# Shaping a nanobody against a DUF3788 protein

The target is a DUF3788 domain-containing protein from Bacillota, possibly a single domain of it. Its binding site is mostly helical, with contributions from strands and a loop, and mixes hydrophobic and charged side chains.

Target sequence: MYPKKDYFTVMIVIGRKEKEYFESSLASFGKKIQDIYKQTKEGNGQRWLMIDLEDHDICYEDVKKILAIRAMNF

Starting nanobody (VHH): EVQLQASGGGLVQAGGSLRLSCAASGSSSKVFAYAWYRQSPGKERELVAKSLDKHPYPADSVKGRFTISNDAAKNTVDLQMNSLKPEDTAVYYCNALYDKPGGGPIELTQVWGQGTQVTVSS

Computed backbone of the complex, before any changes:
């Protein structure tokens, strides 16, 4: 029996428009985000990051950084 | 609530330089990204440069000529424009994405400054 986990999952796509900037700044992200990125396979020029977030998760800042990268594309 | 005030536009000859400044004011909300956009006559508004966590990233069309920078002491985001060309003529707008107090855990709010005209004569 497995207890229900207290988290939700955000799915964020890193595509061609985001890849150069995201990879150049990857070291500025926390280890959880860095590990997710490295473990997520690229398909059709895209990585679909699946990020599990718990209450008060420090990764919320990193998720917001990724959202900002995606919001401001050339 | 964050508010943006852009300044520094004007008329300049081709080859010249201008520095645009975007002053951010209002609350202690964290700003995640700043950007400069421009809109030329007959064209859609386009991203010129962005700065996330103080990391600058200019568009290919202005790389090497324009530099976006943050000035924490003045609480501004500046766009240094060098080697200006007539095709840089546009209204320039600054923009920010910030974390509004009381917003959702993965929500960012966008705010625009007023435009400032840059005219580059040949």
């Amino acid at each position: 029996m497995y207890p229900k986990k207290d988290y939700f999952t955000v799915m964020i796509v890193i595509g061609r428009k985001e890849k150069e900037y995201f990879e150049s700044s990857l070291a500025s992200f926390g280890k959880k985000i860095q590990d997710i990125y490295k473990q997520t396979k690229e398909g059709n020029g895209q990585r679909w990051l699946m990020i599990d977030l718990e209450d008060h998760d420090i990764c919320y800042e990193d998720v917001k950084k990724i959202l900002a990268i995606r919001a401001m594309n050339f | 609530e964050v508010q943006l005030q852009a300044s520094g536009g004007g008329l300049v000859q081709a080859g010249g330089s201008l520095r645009l400044s975007c002053a951010a004011s209002g609350s202690s909300s964290k700003v995640f990204a700043y950007a400069w956009y421009r809109q030329s006559p007959g064209k859609e508004r386009e991203l010129v440069a962005k700065s996330l966590d103080k990391h600058p990233y200019p568009a290919d069309s202005v790389k090497g000529r324009f530099t976006i920078s943050n000035d924490a002491a003045k609480n501004t985001v500046d766009l240094q424009m060098n080697s200006l060309k007539p095709e840089d003529t546009a209204v320039y707008y600054c923009n920010a994405l910030y974390d509004k107090p009381g917003g959702g855990p993965i929500e960012l709010t966008q705010v625009w400054g007023q435009g400032t005209q840059v005219t580059v004569s040949s």

Numbering is sequential along each chain and follows no antibody scheme. The structures and binding effects below may be plausible, but all are computed rather than measured. Each step modifies the parent sequence, meaning the best design so far.

## Step 1

Problem: What does L52I/P58Y, in CDR2, do to the complex?

Solution: The pair is predicted to stabilize it. Leu52 lies against target Tyr21 and Ile69. Ile52 keeps both, adds target Lys65 and Ala68, and makes a backbone hydrogen bond with Tyr21. Binder Tyr58 has no lasting contact, so a better fit of the β-branched isoleucine is a likely explanation, though neither change is tested alone. Both are carried forward.

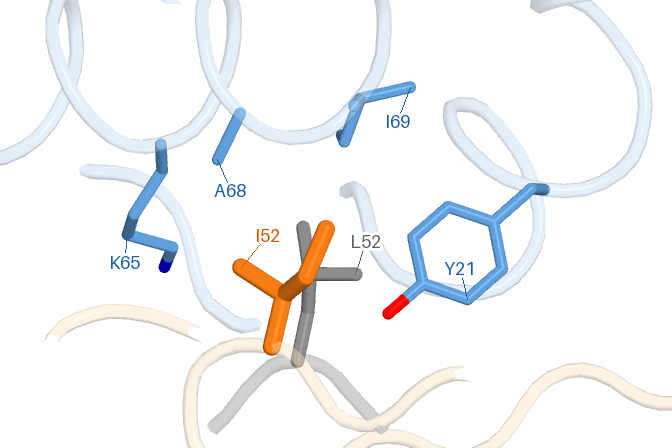
L52I, with the old side chain in gray, the new one in orange, and target Tyr21, Lys65, Ala68 and Ile69 in blue. Dashes in these pictures mark polar contacts in a single prediction; a bond that most other predictions lack is treated as absent in the text.

## Step 2

Problem: How does N95G/L97M, in CDR3, compare with the parent sequence?

Solution: It is a poorer predicted binder. Position 95 only grazes target Met72 either way. Met97 retains leucine's contacts with target Ala68 and Met72 and adds Ala71, while binder Leu108 loses Ala68. The greater flexibility of glycine and methionine may outweigh the added reach. Neither is kept.

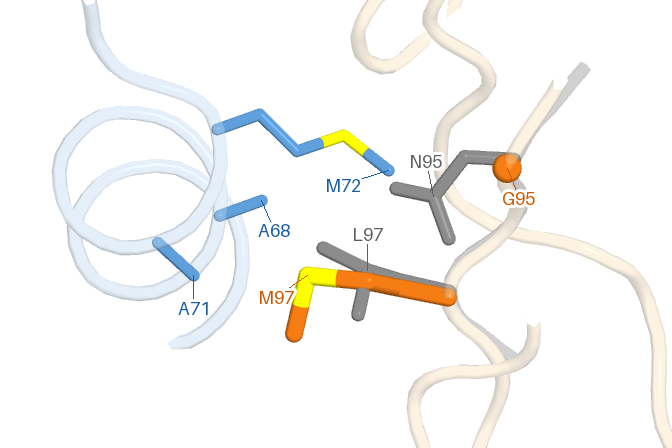
L97M and N95G beside target Ala68, Ala71 and Met72.

## Step 3

Problem: What follows from A35W in CDR1 together with I106Q in CDR3?

Solution: Computed binding goes down sharply, and no reliable bound structure emerges. In the parent sequence, Ala35 meets target Met72, and Ile106 rests on target Phe8, Tyr60 and Val63. Tryptophan may crowd the first spot, or polar glutamine may suit the hydrophobic second spot badly. The pair is dropped.

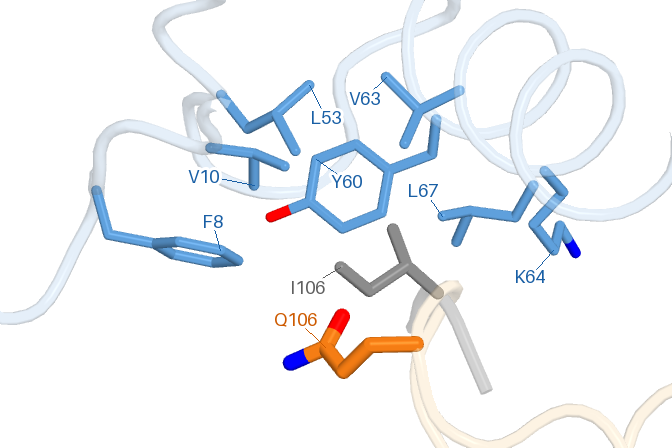
I106Q laid onto the earlier design's pose, near target Phe8, Val10, Tyr60 and Val63.

## Step 4

Problem: Y57G removes an aromatic side chain from CDR2. What happens?

Solution: The variant is predicted to bind more tightly. Tyr57 leans on target Tyr21, which Gly57 hardly reaches. However, binder Leu47 and Ile52 gain contact with target Met72, and binder Lys50 with target Phe74, although Lys50 loses a hydrogen bond to the target's Ile69 backbone. Removing the ring may let its neighbours settle differently. Gly57 joins the parent sequence.

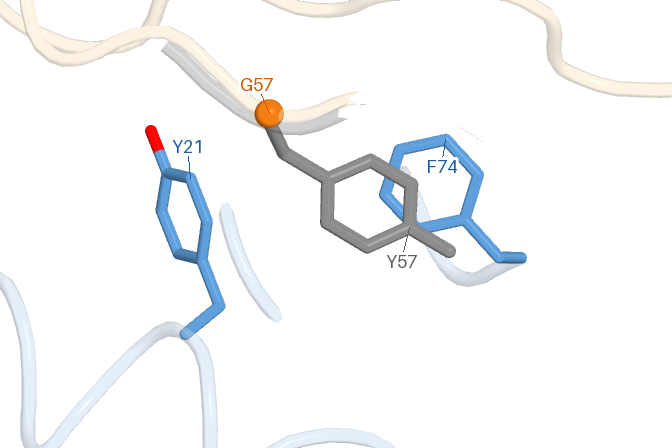
Y57G near target Tyr21 and Phe74.

## Step 5

Problem: Does K30R, in CDR1, alter predicted binding?

Solution: It stays about level. Lys30 forms a salt bridge with target Glu61, whereas Arg30 finds no stable partner despite carrying the same charge. That bridge seems to contribute little, as is common for surface ion pairs. Lys30 stays.

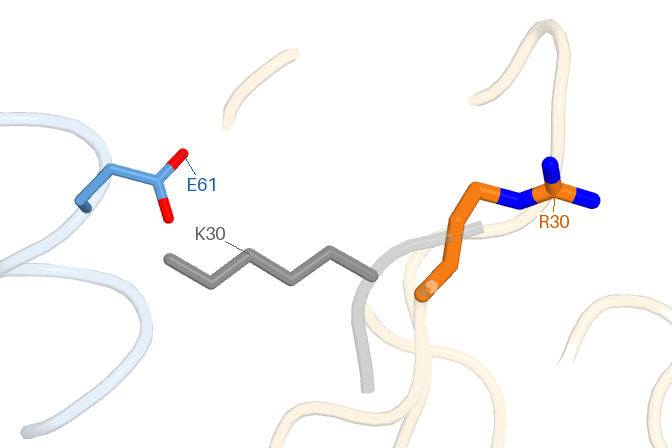
K30R and target Glu61.

## Step 6

Problem: I52W/L108A enlarges a CDR2 residue and shortens one in CDR3. How does it fare?

Solution: It is predicted to destabilize the complex greatly, leaving no trustworthy pose. Ile52 normally nestles among target Tyr21, Ala68, Ile69 and Met72, where tryptophan may not fit. Alanine also removes most of the side chain that Leu108 lays against target Lys64. Either could be responsible, and both are discarded.

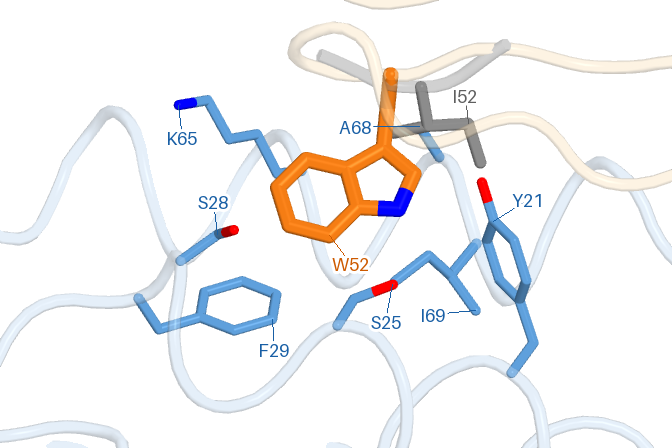
I52W among target residues including Tyr21, Lys65, Ala68 and Ile69.

## Step 7

Problem: What is the effect of Y58F/I106V, in CDR2 and CDR3?

Solution: Computed binding is essentially unchanged. Either ring at position 58 merely brushes target Phe74. Val106 holds on to target Tyr60 and Val63 and trades Val10 for Phe8, suggesting that this hydrophobic patch accepts a smaller aliphatic residue. The parent sequence stands.

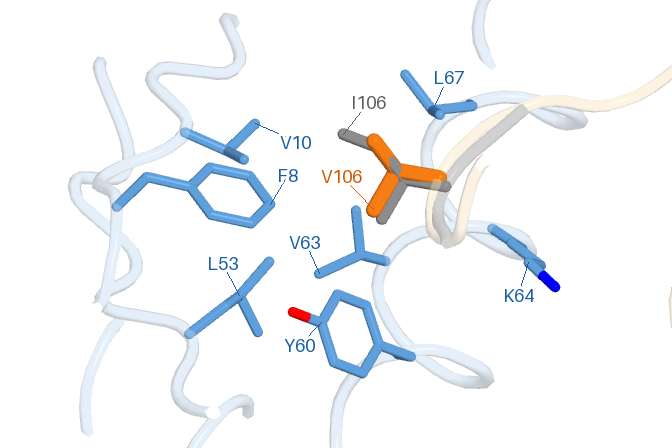
I106V facing target Phe8, Val10, Tyr60 and Val63.

## Step 8

Problem: D99K reverses a charge in CDR3. What results?

Solution: The variant is a comparable predicted binder. Asp99 forms a salt bridge with target Lys64 but also sits near the negative target Glu61. Lys99 gives up both attraction and repulsion, which may roughly cancel. New contacts of binder Ile106 and Leu108, with target Leu67 and Ala68 respectively, could also compensate. Asp99 is retained.

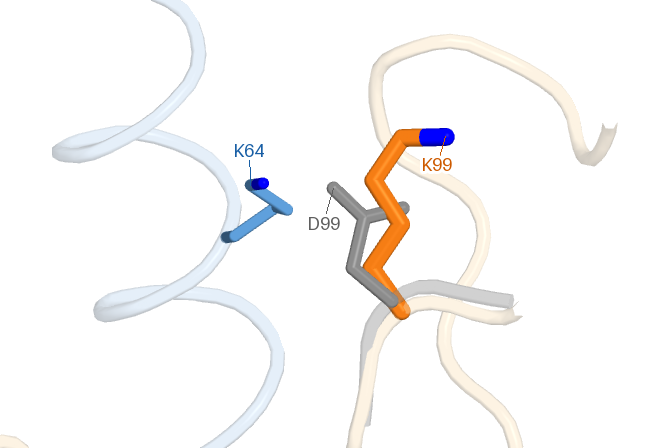
D99K next to target Lys64.

## Step 9

Problem: How does the complex respond to G57W/L108Q, in CDR2 and CDR3?

Solution: Its predicted stability hardly moves. Trp57 reaches target Tyr21 and Phe74, but binder Lys50 and Ala59 lose Phe74, and binder Leu47 loses target Met72. The ring appears to exchange one set of contacts for another. Gln108 lies along target Lys64 as leucine does. Neither change is adopted.

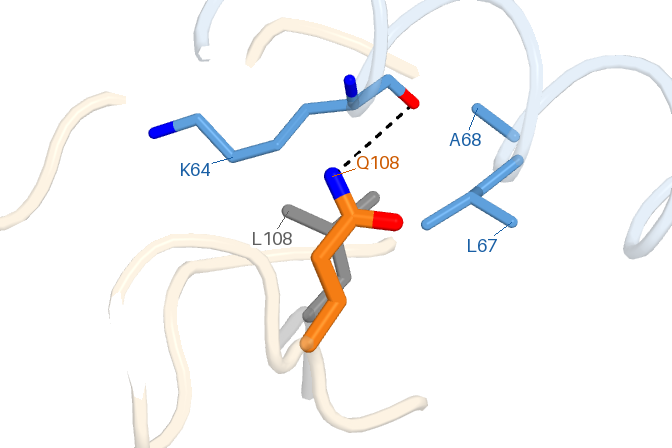
L108Q with target Lys64, Leu67 and Ala68.

## Step 10

Problem: What does N95E, at the base of CDR3, do?

Solution: Predicted binding remains similar. Asn95 scarcely reaches target Met72, while the longer Glu95 rests against it. A charged group probably gains little from meeting a nonpolar side chain. Asn95 remains.

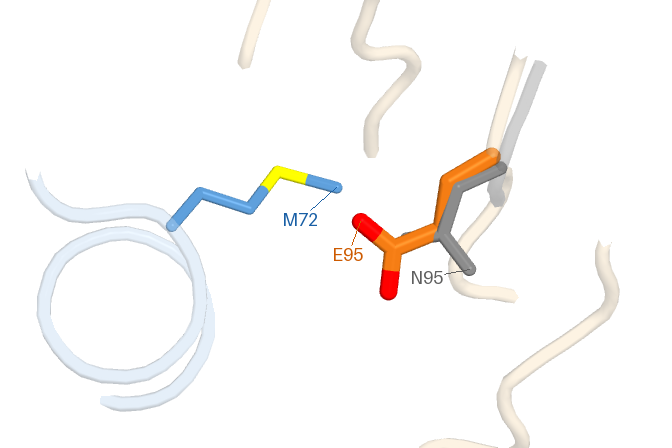
N95E beside target Met72.

## Step 11

Problem: Y58L/I106L places leucine in both CDR2 and CDR3. What is the outcome?

Solution: Computed binding goes up. Leu106 contacts target Phe8 in place of Val10 and keeps Tyr60 and Val63, while binder Leu108 regains target Ala68. Leu58, like tyrosine, only skims target Phe74. Leucine's shape may suit the hydrophobic patch better, but an indirect effect of position 58 is possible. Both changes enter the parent sequence.

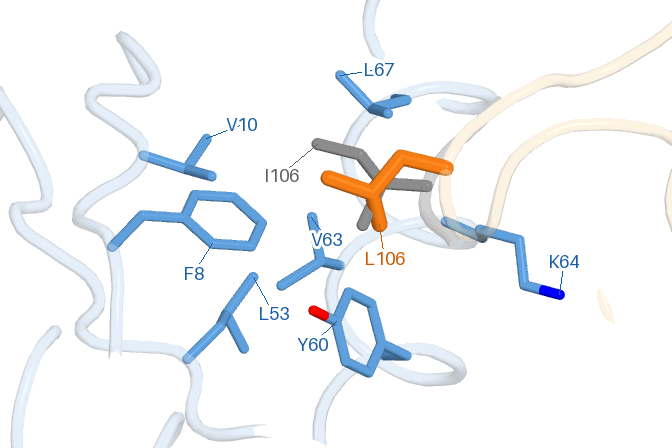
I106L against target Phe8, Val10, Tyr60 and Val63.

## Step 12

Problem: I52V shortens a CDR2 side chain by one carbon. Does it matter?

Solution: The variant is predicted to bind about as tightly. Val52 loses target Ala68 and Met72 but preserves packing with Tyr21 and Ile69 and the backbone hydrogen bond to Tyr21. These may be the more important contacts, or new ones from binder Lys30 and Phe32 to target Glu61 may offset the loss. Ile52 stays.

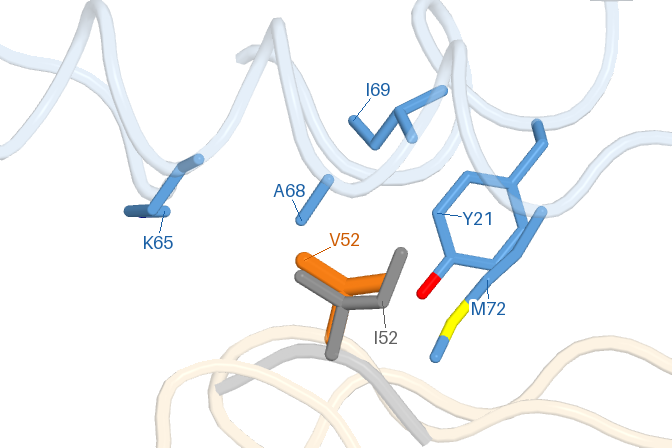
I52V amid target Tyr21, Ala68, Ile69 and Met72.

## Step 13

Problem: What comes of Y34I, in CDR1?

Solution: Computed binding holds steady. Tyr34 has only a glancing contact with target Met72, and Ile34 has no persistent one, so this side chain probably contributes little to the interface. The change is not kept.

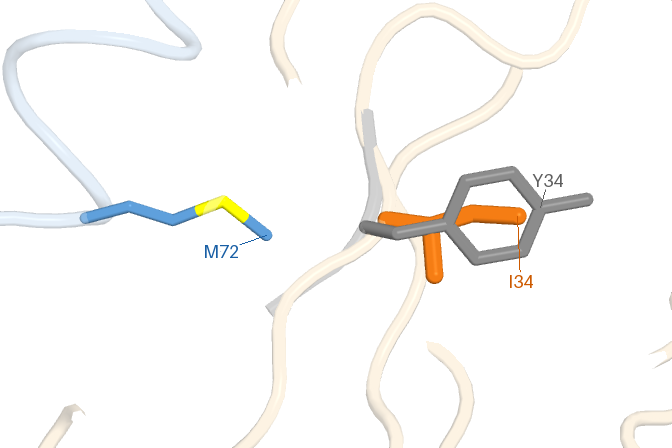
Y34I and target Met72.

## Step 14

Problem: How does A33K/L58M, in CDR1 and CDR2, perform?

Solution: It is predicted to bind more weakly. Ala33 sits against target Met72, whereas Lys33 hydrogen bonds to the backbone of target Ala68 and Ala71. Binder Ala35 and Leu47 lose Met72 too, and binder Lys50 loses its hydrogen bond to that residue's backbone. Since binder Met58 remains peripheral, disruption around Met72 is the likelier cause. The pair is set aside.

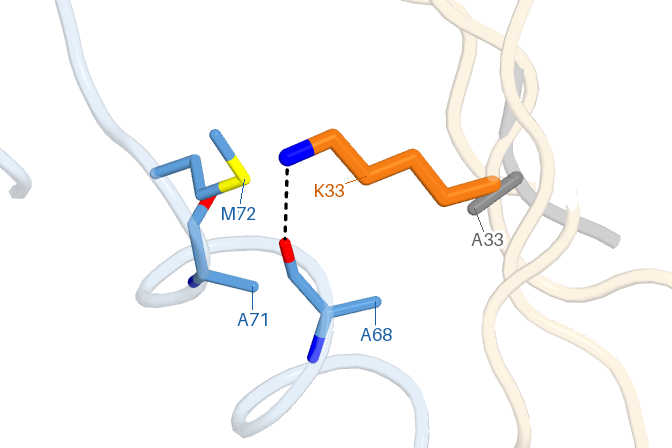
A33K near target Ala68, Ala71 and Met72.

## Step 15

Problem: A33I/G57F adds hydrophobic side chains to CDR1 and CDR2. What happens?

Solution: The result is a far poorer predicted binder. Ile33 touches target Ala68 as well as Met72, and Phe57 reaches target Tyr21 and Phe74. Yet binder Lys50 stops packing against Met72, and binder Ile52 loses both its packing and its hydrogen bond with Tyr21. Bulk at either position may displace these neighbours. Neither change is carried forward.

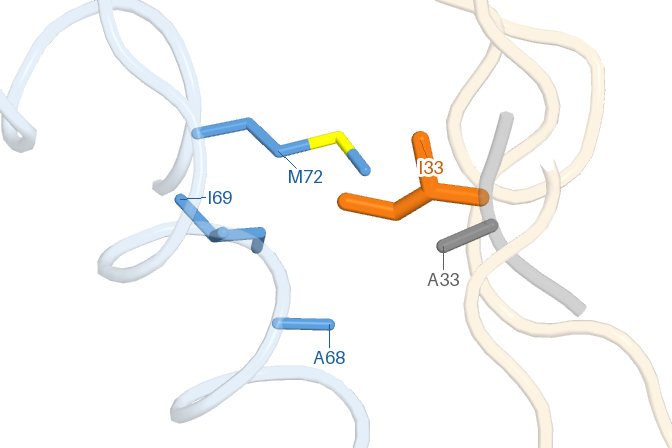
A33I beside target Ala68, Ile69 and Met72.

## Step 16

Problem: What does I52F/H55R, within CDR2, do to the complex?

Solution: It is predicted to destabilize the complex severely. Phe52 keeps target Tyr21, Ala68 and Ile69 but loses Met72 and the backbone hydrogen bond to Tyr21. Arg55 gives up histidine's contacts with target Ser24 and hydrogen bonds to Ser25. Salt bridges from binder Asp53 to target Lys65 and from binder Lys63 to target Glu20 also vanish, suggesting that one or both larger residues shift the loop. The parent sequence is retained.

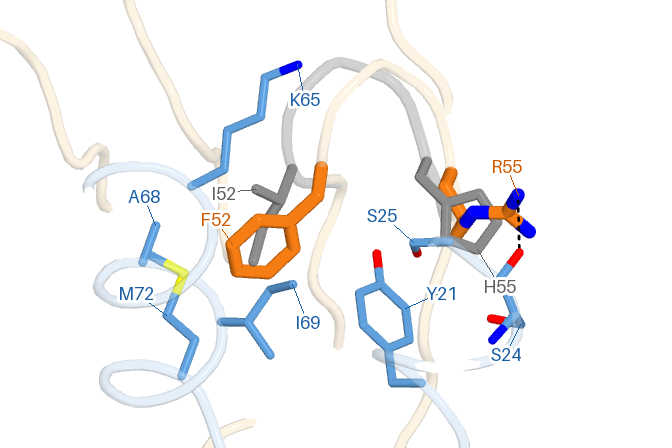
I52F and H55R with target Tyr21, Ser24, Ser25, Lys65, Ala68, Ile69 and Met72.

## The resulting design

The best design comes from step 11. It carries L52I/Y57G/P58L/I106L relative to the start and is a far better predicted binder, with a confidently modelled interface.

Final sequence: EVQLQASGGGLVQAGGSLRLSCAASGSSSKVFAYAWYRQSPGKERELVAKSIDKHPGLADSVKGRFTISNDAAKNTVDLQMNSLKPEDTAVYYCNALYDKPGGGPLELTQVWGQGTQVTVSS

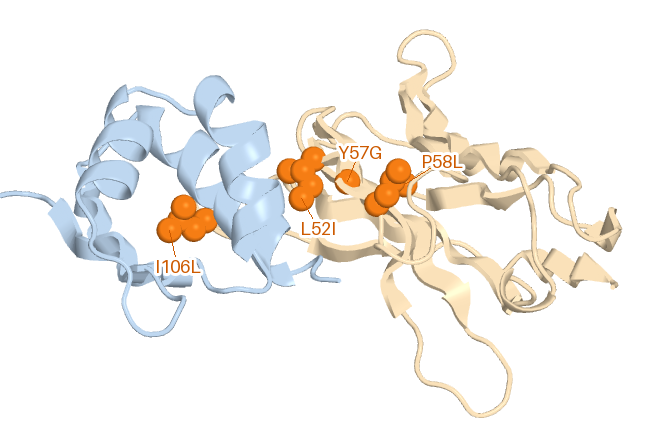
The whole final complex, with the target in pale blue, the binder in pale orange and side chains that differ from the start as orange spheres.

## What this target wants from a binder

The predictions favor close packing around target Met72, supplied by binder Ala33, Ala35, Leu47, Lys50, Ile52 and Leu97, with Lys50 also hydrogen bonding to its backbone. Small residues look safest at binder positions 33 and 35. Every variant enlarging them lowers computed binding, although each carries a second change.

Between target Tyr21 and Ile69, the favored residue at binder position 52 is β-branched, either isoleucine or valine. Nearby, binder His55 hydrogen bonds to target Ser24, and binder Asp53 pairs with target Lys65. Glycine is preferred to tyrosine at position 57, though tryptophan is tolerated alongside L108Q.

The target patch of Phe8, Tyr60 and Val63 appears to suit an aliphatic residue at binder position 106, leucine in the best design. The changes tried at binder positions 30, 34, 95 and 99 make little predicted difference.

The predictions argue against aromatic bulk at position 52 and a polar residue at 106, again on evidence from paired changes. More broadly, they disfavor new contacts that cost the binder its existing fit around target Met72 and Tyr21.